# Reading a nanobody interface on a DUF1398 family protein

A lone tryptophan sits in a strand of our target, a DUF1398 family protein from Enterobacteriaceae, among aromatic, aliphatic and charged neighbours. What should a nanobody offer such a surface? Every structure here is computed, and every verdict on binding is read from those models rather than measured.

Target: MEFNEMIHGLFQQVRSKSNFFRFLTDLKHNNVSYYIYFVATGNVKIVTKADTYISMKSHRGLIKINAHASSGLAQIAAKRHFTGITEFDQYCQELARAGVFKWVVDIEDETRHYWSKDNTLLHTENFIKPT

Starting nanobody: QVQLQESGGGLVQPGGSLRLSCAASGRLPSDYSMSWFRQAPGKEREFVAVAEGGGDETFYADSVQGRFTVSRDDAKNTVYLQMNSLKPEDTAVYYCAITEILRGGSRKTYWGQGTQVTVSS

Predicted structure:
């Protein structure tokens, strides 16, 4: 199986039936350092520990990103999704209304950072609480 | 270690066009954004456009949507801003910027020196 096809399958799996920590483990085992999800397009850029990258194009429809960015709305959108209130599509719609251009998932740190179009950090999440 | 070299600014009549270029050199990460910002007299610097690496992800300020086109030649590490249908309100110093997102939610941004664009009769 080609590396690009395997990575695409992992991303599709996480949206369908995922255990998110297994997804992170699979990415880590495949030398992924971080990935970037672009809210407007649904495209993903995956960056490896060797500083190479793969672009995965989505077939999702375009979403307009609000020109005004709001940290509060970004936090609400994330909380609603990860507590089970919204599905992935609605999560993206709410993030777009919050002015989120992209989010970055760091595989090693197990964090997610939400960024506006001018690279202002809007919200940060940790997947595992630090001790 | 990153150097940004801008060109293409100048004086143009309303309705005219200009093309700005910004070439990046030095030690560049594999993934970085290239952006344009502008600052008019008496105003804060504002976002104009961004092109992510790979060239497929662009975004524009509402005020320039449909008139400006950002593009990127990754082989030359160069970003362009094609500015059409220019208005007096577009008069500003235009800045090129490169941004690398760092671990832990920080970022590093390198700025160009700026190039003046003046739209006047």

Numbering runs sequentially along each chain, not by an antibody scheme. Every change is made in the nanobody, starting from the running best.

## Round 1: Glu57Leu/Thr58Arg/Phe59Trp/Arg103Ser

In CDR2, Glu57 hydrogen-bonds to target Thr41 and Asn43, Thr58 grazes target Phe101, and Phe59 rests against target Ile65, Phe101 and Lys117. In CDR3, Arg103 pairs with target Asp106 and Asp109. What do these changes do to binding?

Prediction: They impair it severely. No reliable pose emerges. Losing polar contacts while adding bulk may be too much, but we cannot single out a culprit.

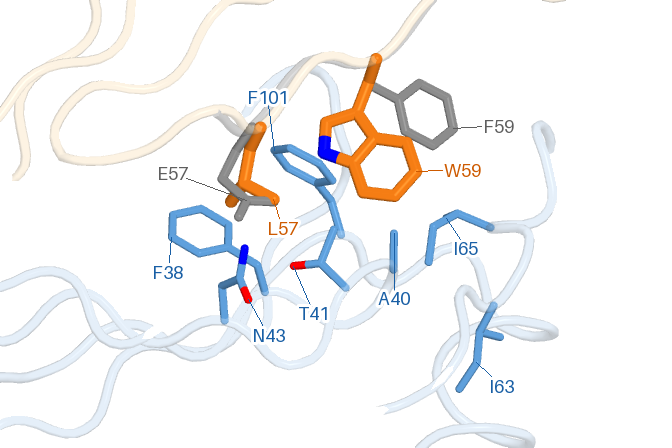
Phe59Trp and Glu57Leu laid onto the earlier pose near target Phe38, Thr41 and Phe101, with old side chains gray, new ones orange and target residues blue. The close-ups each come from a single predicted structure, whose polar contacts are dashed; the text follows the consensus of the predictions, so the two can differ.

## Round 2: Phe59Tyr

Here the CDR2 ring lying against target Ile65, Phe101 and Lys117 gains a hydroxyl. Is that likely to harm binding?

Prediction: Yes, likely very harmful. Tyr59 keeps those neighbours, reaches target Ala40 and hydrogen-bonds to the Ile65 backbone, while binder Ser30 loses its bond to the target Asp51 backbone. These contacts hardly explain so large a drop.

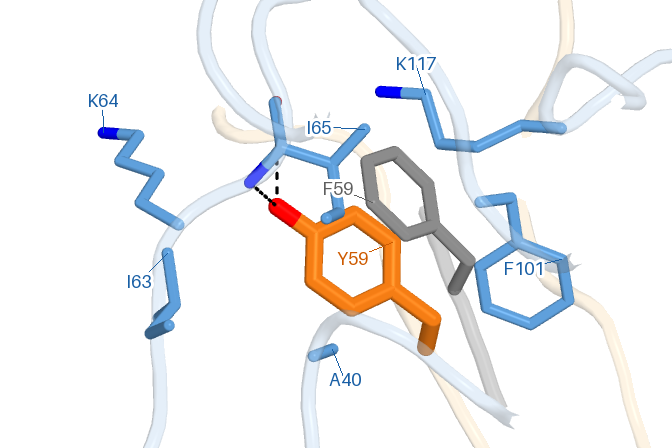
Phe59Tyr among target Ala40, Ile65, Phe101 and Lys117.

## Round 3: Asp31Val/Glu57Asp/Ser106Leu/Arg107Leu

Asp31 in CDR1 bonds to target Tyr34 and Lys45, and Glu57 to target Thr41 and Asn43. In CDR3, Ser106 brushes target Trp115, while Arg107 lies against Trp115 and bonds to the target Asn119 backbone. Does this variant bind less well than the running best?

Prediction: No, it binds better, and becomes the running best. The pose shifts. Val31 meets target Val47 and Tyr53, Asp57 keeps the Asn43 bond, and both leucines contact Trp115, with Leu106 also reaching target His113 and Leu107 target Lys102. Covering nonpolar strand surface probably helps, though the changes share the credit.

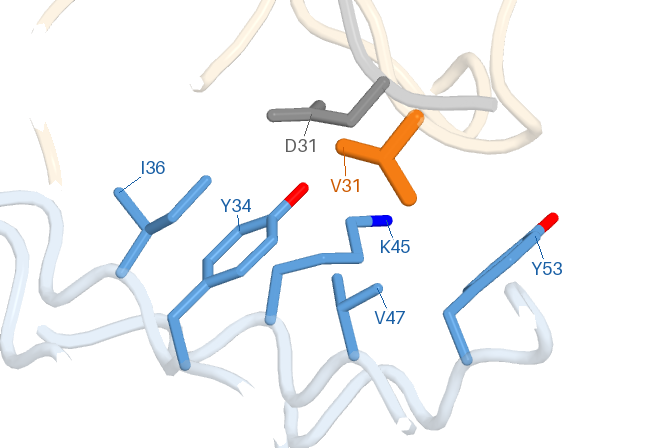
Asp31Val near target Tyr34, Lys45, Val47 and Tyr53.

## Round 4: Ser30Arg/Gly105Gln

Ser30 in CDR1 is hydrogen-bonded to target Asp51 through side chain and backbone. Gly105 in CDR3 skims target Val104, Asp106, His113 and Trp115. Are these changes neutral for binding?

Prediction: No, they are strongly detrimental. The model cannot place the nanobody with confidence. Arginine might seem to suit an aspartate, but either position may lack room for a long side chain.

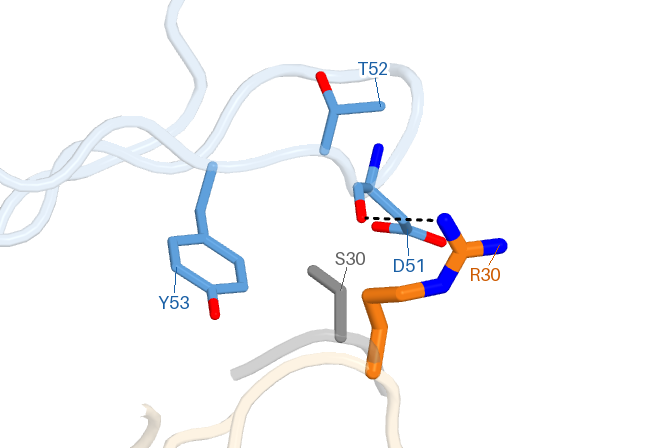
Ser30Arg beside target Asp51, Thr52 and Tyr53.

## Round 5: Val50Met

Val50 in CDR2 only just reaches target Phe101. In the model, does methionine tighten or loosen the complex?

Prediction: It loosens the complex. Met50 makes fuller contact with Phe101, so the contacts alone do not explain the loss. Perhaps ordering a flexible chain costs more than it returns.

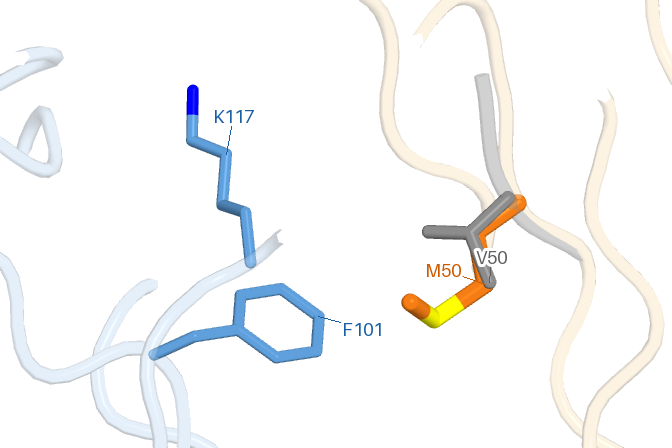
Val50Met near target Phe101 and Lys117.

## Round 6: Asp57Ile/Ile101Trp/Gly104Tyr/Leu106Pro

Asp57 bonds to target Asn43. In CDR3, Ile101 nestles against target Tyr34, Ile36 and Val104, the Gly104 backbone bonds to target Asp106, Thr111 and His113, and Leu106 covers target His113 and Trp115. What happens to binding?

Prediction: It is badly impaired, with no trustworthy pose. Two large rings and a proline plausibly distort a closely fitted CDR3.

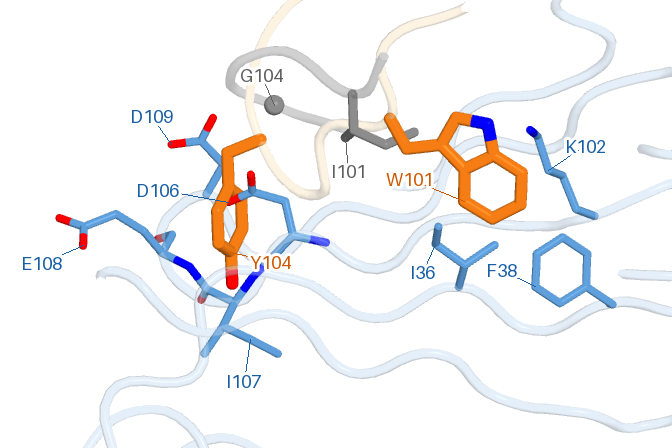
Ile101Trp and Gly104Tyr laid onto the earlier pose near target Ile36, Phe38, Asp106 and Asp109.

## Round 7: Gly53Tyr/Asp57Met/Gly104Arg/Leu107Thr

The backbone of Gly53 in CDR2 bonds to target Lys45, Asp57 to target Asn43, and Gly104 to target Asp106, Thr111 and His113. Leu107 touches target Lys102, Trp115 and Asn119. Are these changes likely to be harmful?

Prediction: Yes, likely very harmful. Tyr53 leans on Lys45, Met57 on target Phe38 and Asn43, and Thr107 on Trp115 alone. Arg104 gains a salt bridge to target Asp109, but the old hydrogen bonds vanish and binder Ile101 leaves target Tyr34 and Ile36. New charge pairing apparently cannot repay the lost fit.

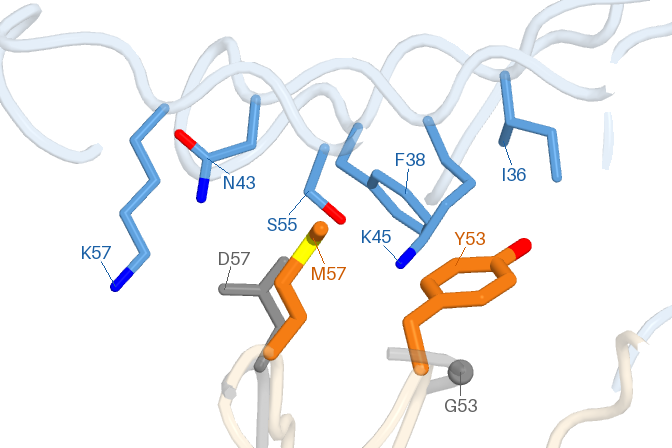
Asp57Met and Gly53Tyr near target Phe38, Asn43 and Lys45.

## Round 8: Gly105Tyr

Gly105 hovers at the edge of target His113 and Trp115. Does a tyrosine variant bind less well than the running best?

Prediction: Yes, less well. Tyr105 settles against His113, but binder Leu106 loses both His113 and Trp115, and Leu107 loses target Lys102. The ring seems to displace its own neighbours.

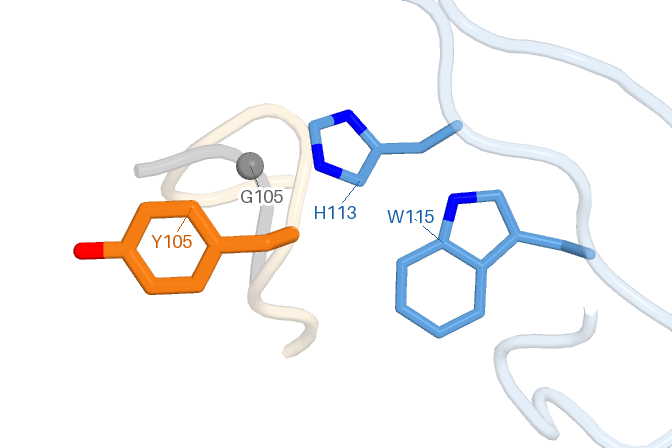
Gly105Tyr by target His113 and Trp115, with the old binder laid onto the new pose.

## Round 9: Ile101Glu

Ile101 in CDR3 sits against target Tyr34, Ile36 and Val104. Is glutamate a neutral change?

Prediction: No, it is highly detrimental. Glu101 merely brushes target Val104 and Trp115, and binder Leu106 comes off Trp115. A carboxylate is costly to strip of water, and this greasy patch probably offers nothing in return.

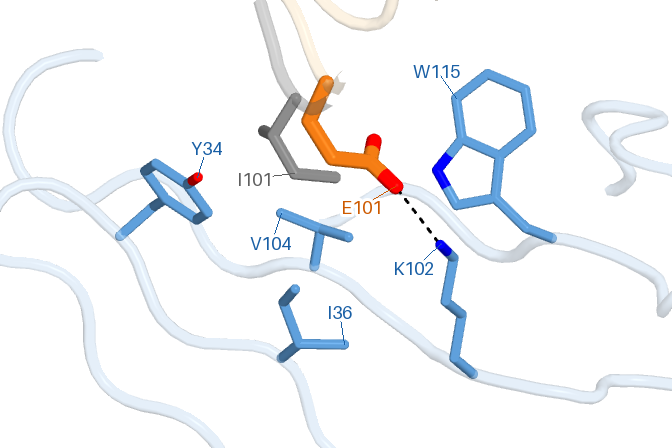
Ile101Glu near target Tyr34, Ile36, Val104 and Trp115.

## Round 10: Gly54Arg/Asp56Arg/Thr99Tyr/Gly105Arg

In CDR2, Gly54 grazes target Lys45 and Tyr53, and Asp56 forms a salt bridge with target Lys57. In CDR3, Thr99 bonds to target Asn119, and Gly105 lies near target His113. Does the modelled complex tighten or loosen?

Prediction: It loosens greatly, leaving no dependable pose. Arginines facing lysines could repel, and bulk replacing glycines could crowd the loops.

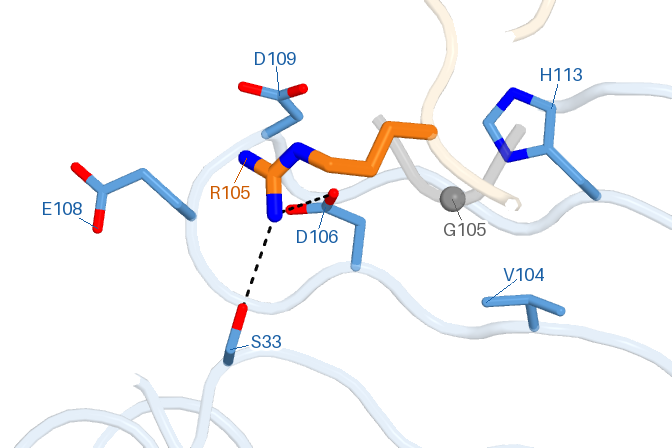
Gly105Arg near target Val104, Asp106, Asp109 and His113.

## Round 11: Phe59Tyr

In the current pose, Phe59 contacts target Ala40, Thr41 and Phe101. What does the hydroxyl do to binding this time?

Prediction: It improves it, and Tyr59 joins the running best. The tyrosine touches Ala40 and Phe101, regains target Ile65 and Lys117, and bonds to the Ile65 backbone. These are its contacts from round 2, with the opposite outcome. Presumably the shifted pose now accommodates them without sacrificing the binder Ser30 bond.

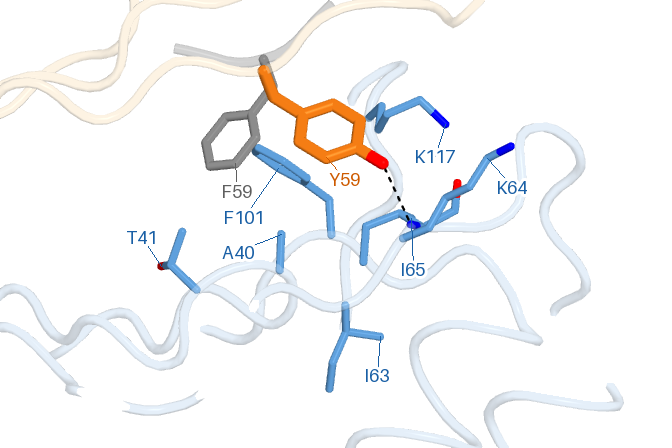
Phe59Tyr among target Ala40, Thr41, Ile65, Phe101 and Lys117.

## Round 12: Ser33Gly/Val50Leu/Ile101Ser/Leu106Ile

Ser33 in CDR1 skims target Lys102, and Val50 now rests on target Phe101. Ile101 covers target Tyr34, Ile36 and Val104, and Leu106 target His113 and Trp115. Is this set likely to harm binding?

Prediction: Yes, likely very harmful. No convincing pose remains. Ile101Ser is a suspect, since it too makes that position polar, but it is not tested alone.

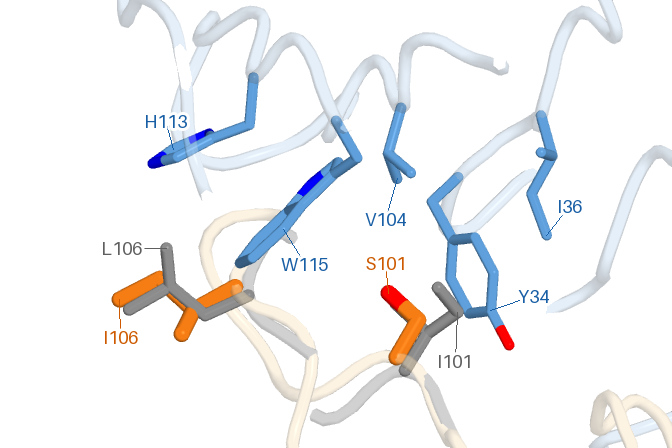
Ile101Ser and Leu106Ile near target Tyr34, Ile36, His113 and Trp115.

## Round 13: Gly53Thr/Asp57Thr

Gly53 now only brushes target Lys45, while Asp57 bonds to target Asn43. Does this CDR2 variant bind less well than the running best?

Prediction: No, it binds better, and both threonines are carried forward. Thr53 lies against target Lys45 and Tyr53, its backbone bonding to Lys45. Thr57 touches target Phe38 and bonds to Thr41 and Asn43. Binder Asp56 also gains links to Asn43 and Lys45. Threonine's compact pairing of methyl and hydroxyl seems to suit this mixed surface, though we cannot divide the credit.

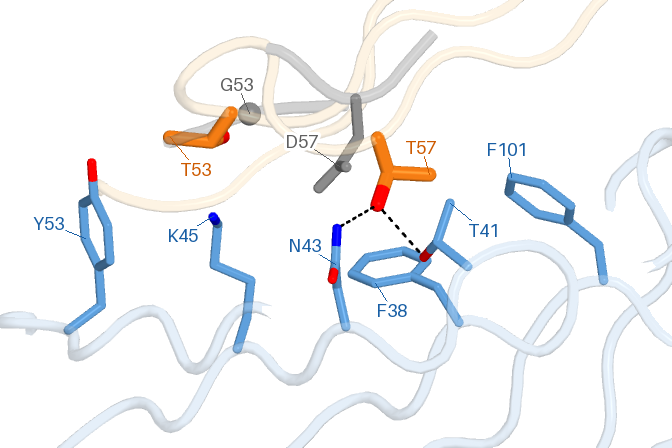
Asp57Thr and Gly53Thr near target Phe38, Thr41, Asn43, Lys45 and Tyr53.

## Round 14: Val31Ile/Thr53Trp/Tyr59Trp/Arg103Lys

Val31 contacts target Val47 and Tyr53, Thr53 contacts target Lys45 and Tyr53, Tyr59 bonds to the target Ile65 backbone, and Arg103 now just grazes target Asp106. Are these changes neutral?

Prediction: No, they are strongly detrimental. Ile31 adds contact with target Asp51 and Lys103 stays peripheral, but Trp53 keeps only its backbone bond and Trp59 loses target Ile65 and Lys117. Binder Ser30 also loses bonds to Asp51. The tryptophans may simply be too large.

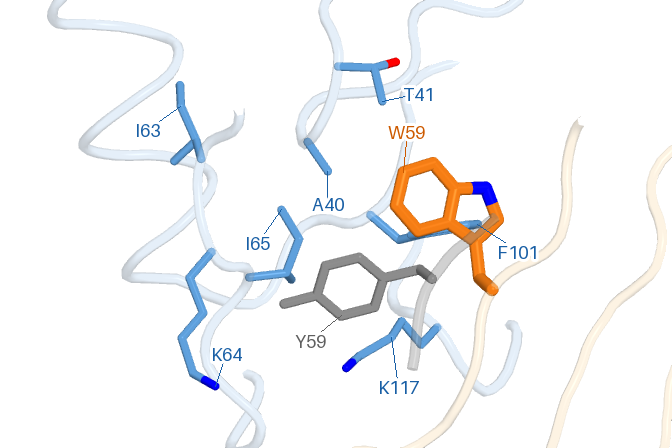
Tyr59Trp among target Ala40, Ile65, Phe101 and Lys117.

## Round 15: Thr99Ser

Thr99 in CDR3 touches target Asn119 and hydrogen-bonds to it. Does removing its methyl tighten or loosen the modelled complex?

Prediction: Neither; the complex is essentially unchanged. Ser99 keeps the hydrogen bond, suggesting that the methyl adds little. The running best retains Thr99.

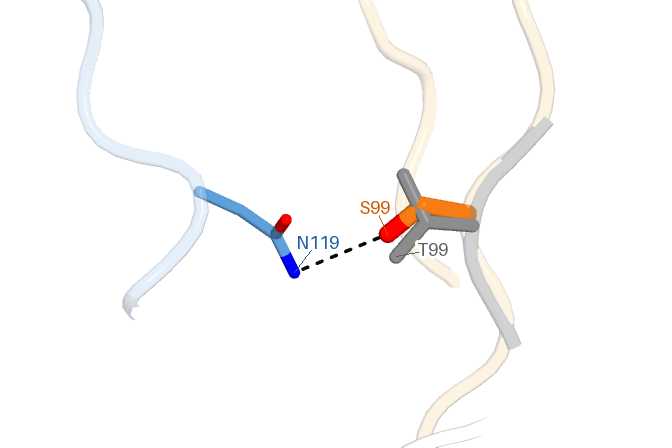
Thr99Ser beside target Asn119.

## Round 16: Thr53Trp/Tyr59Val/Ile101Val/Leu107Gly

Thr53 lies against target Lys45, Tyr59 against target Ile65 and Phe101, Ile101 against target Tyr34 and Ile36, and Leu107 against target Trp115. How does binding respond?

Prediction: It is severely impaired, and the model finds no credible pose. Trimming side chains in both loops while enlarging position 53 probably spoils the fit in several places.

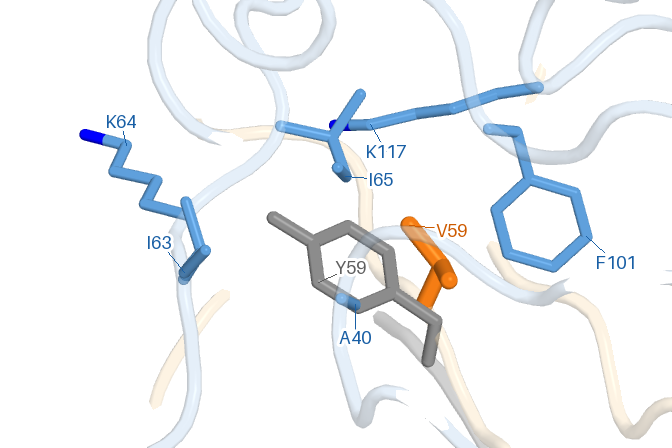
Tyr59Val near target Ala40, Ile65, Phe101 and Lys117.

## Round 17: Thr57Ile/Tyr59Ser/Leu107Asn/Thr109Asp

Thr57 bonds to target Thr41 and Asn43, Tyr59 bonds to target Ile65, Leu107 contacts target Lys102, Trp115 and Asn119, and Thr109 in CDR3 brushes Asn119. Is this set likely to be harmful?

Prediction: No, likely neutral, and the running best stands. Ile57 meets target Phe38 and Phe101, and Ser59 touches Phe101 and target Lys117. Asn107 stays on Trp115 and bonds to the Asn119 backbone, while Asp109 makes no lasting contact. Binder Ser33 also gains a bond to Asn119. Gains apparently offset losses, so none of the replaced residues looks indispensable.

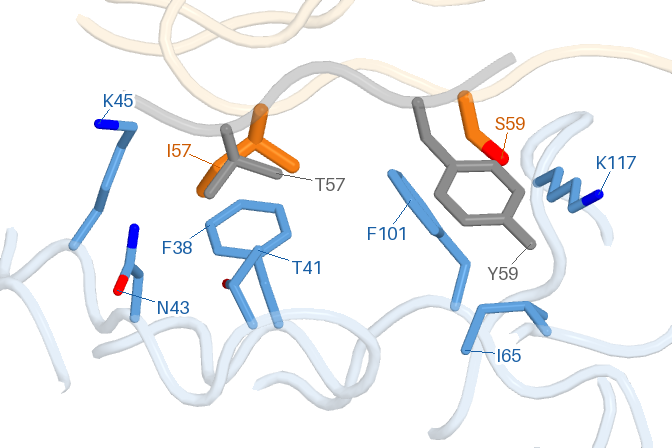
Thr57Ile and Tyr59Ser near target Phe38, Thr41, Asn43, Ile65 and Phe101.

## Round 18: Ser30Tyr

Ser30 is hydrogen-bonded to target Asp51 and touches target Tyr53. Does the tyrosine variant bind less well than the running best?

Prediction: Yes, less well. Tyr30 still touches Asp51 but loses the hydrogen bonds, and binder Thr57 lets go of target Thr41. A small residue probably allows the close approach those bonds need.

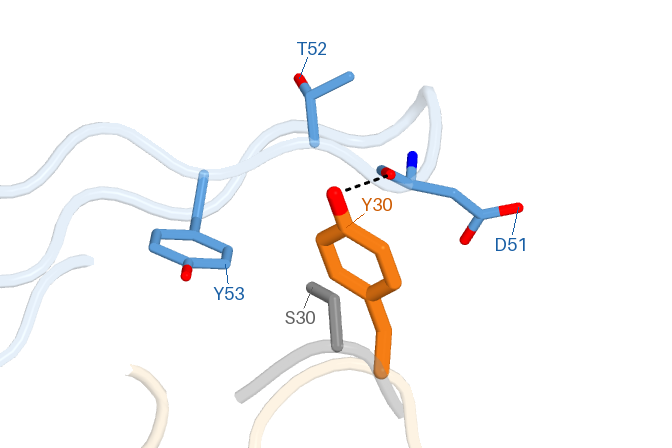
Ser30Tyr beside target Asp51, Thr52 and Tyr53.

## What this target wants

The overall best is the round 13 design, carrying Asp31Val/Gly53Thr/Glu57Thr/Phe59Tyr/Ser106Leu/Arg107Leu. It has a confidently modelled interface and is predicted to bind far better than the start.

Final nanobody: QVQLQESGGGLVQPGGSLRLSCAASGRLPSVYSMSWFRQAPGKEREFVAVAETGGDTTYYADSVQGRFTVSRDDAKNTVYLQMNSLKPEDTAVYYCAITEILRGGLLKTYWGQGTQVTVSS

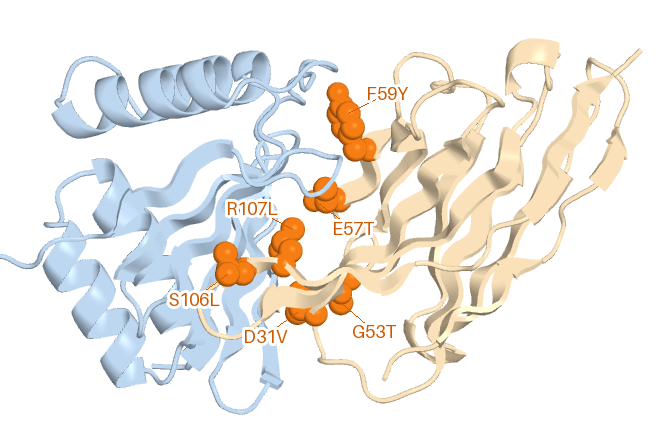
The final complex, target pale blue and binder pale orange, with side chains that differ from the start as orange spheres.

The predictions favor medium-sized hydrophobic side chains over the target's strands: binder Ile101 on target Tyr34, Ile36 and Val104, binder Val31 on target Val47 and Tyr53, and binder Leu106 and Leu107 around target Trp115. Of these, only Ile101 is tested alone.

They also favor small hydrogen-bonding residues: binder Ser30 at target Asp51, threonines at 53 and 57 along target Thr41, Asn43 and Lys45, and threonine or serine at 99 for target Asn119. Binder Tyr59 helps at target Ile65 and Phe101, but only in a compatible pose, and positions 57, 59 and 107 tolerate a joint replacement.

They disfavor a carboxylate at binder position 101, methionine at 50, and tyrosine at 30 or 105. Variants with large rings at 53, tryptophan at 59 or a replacement for Gly104 also fare poorly, though always alongside other changes. In these models, a larger side chain seldom repays the contacts it disturbs.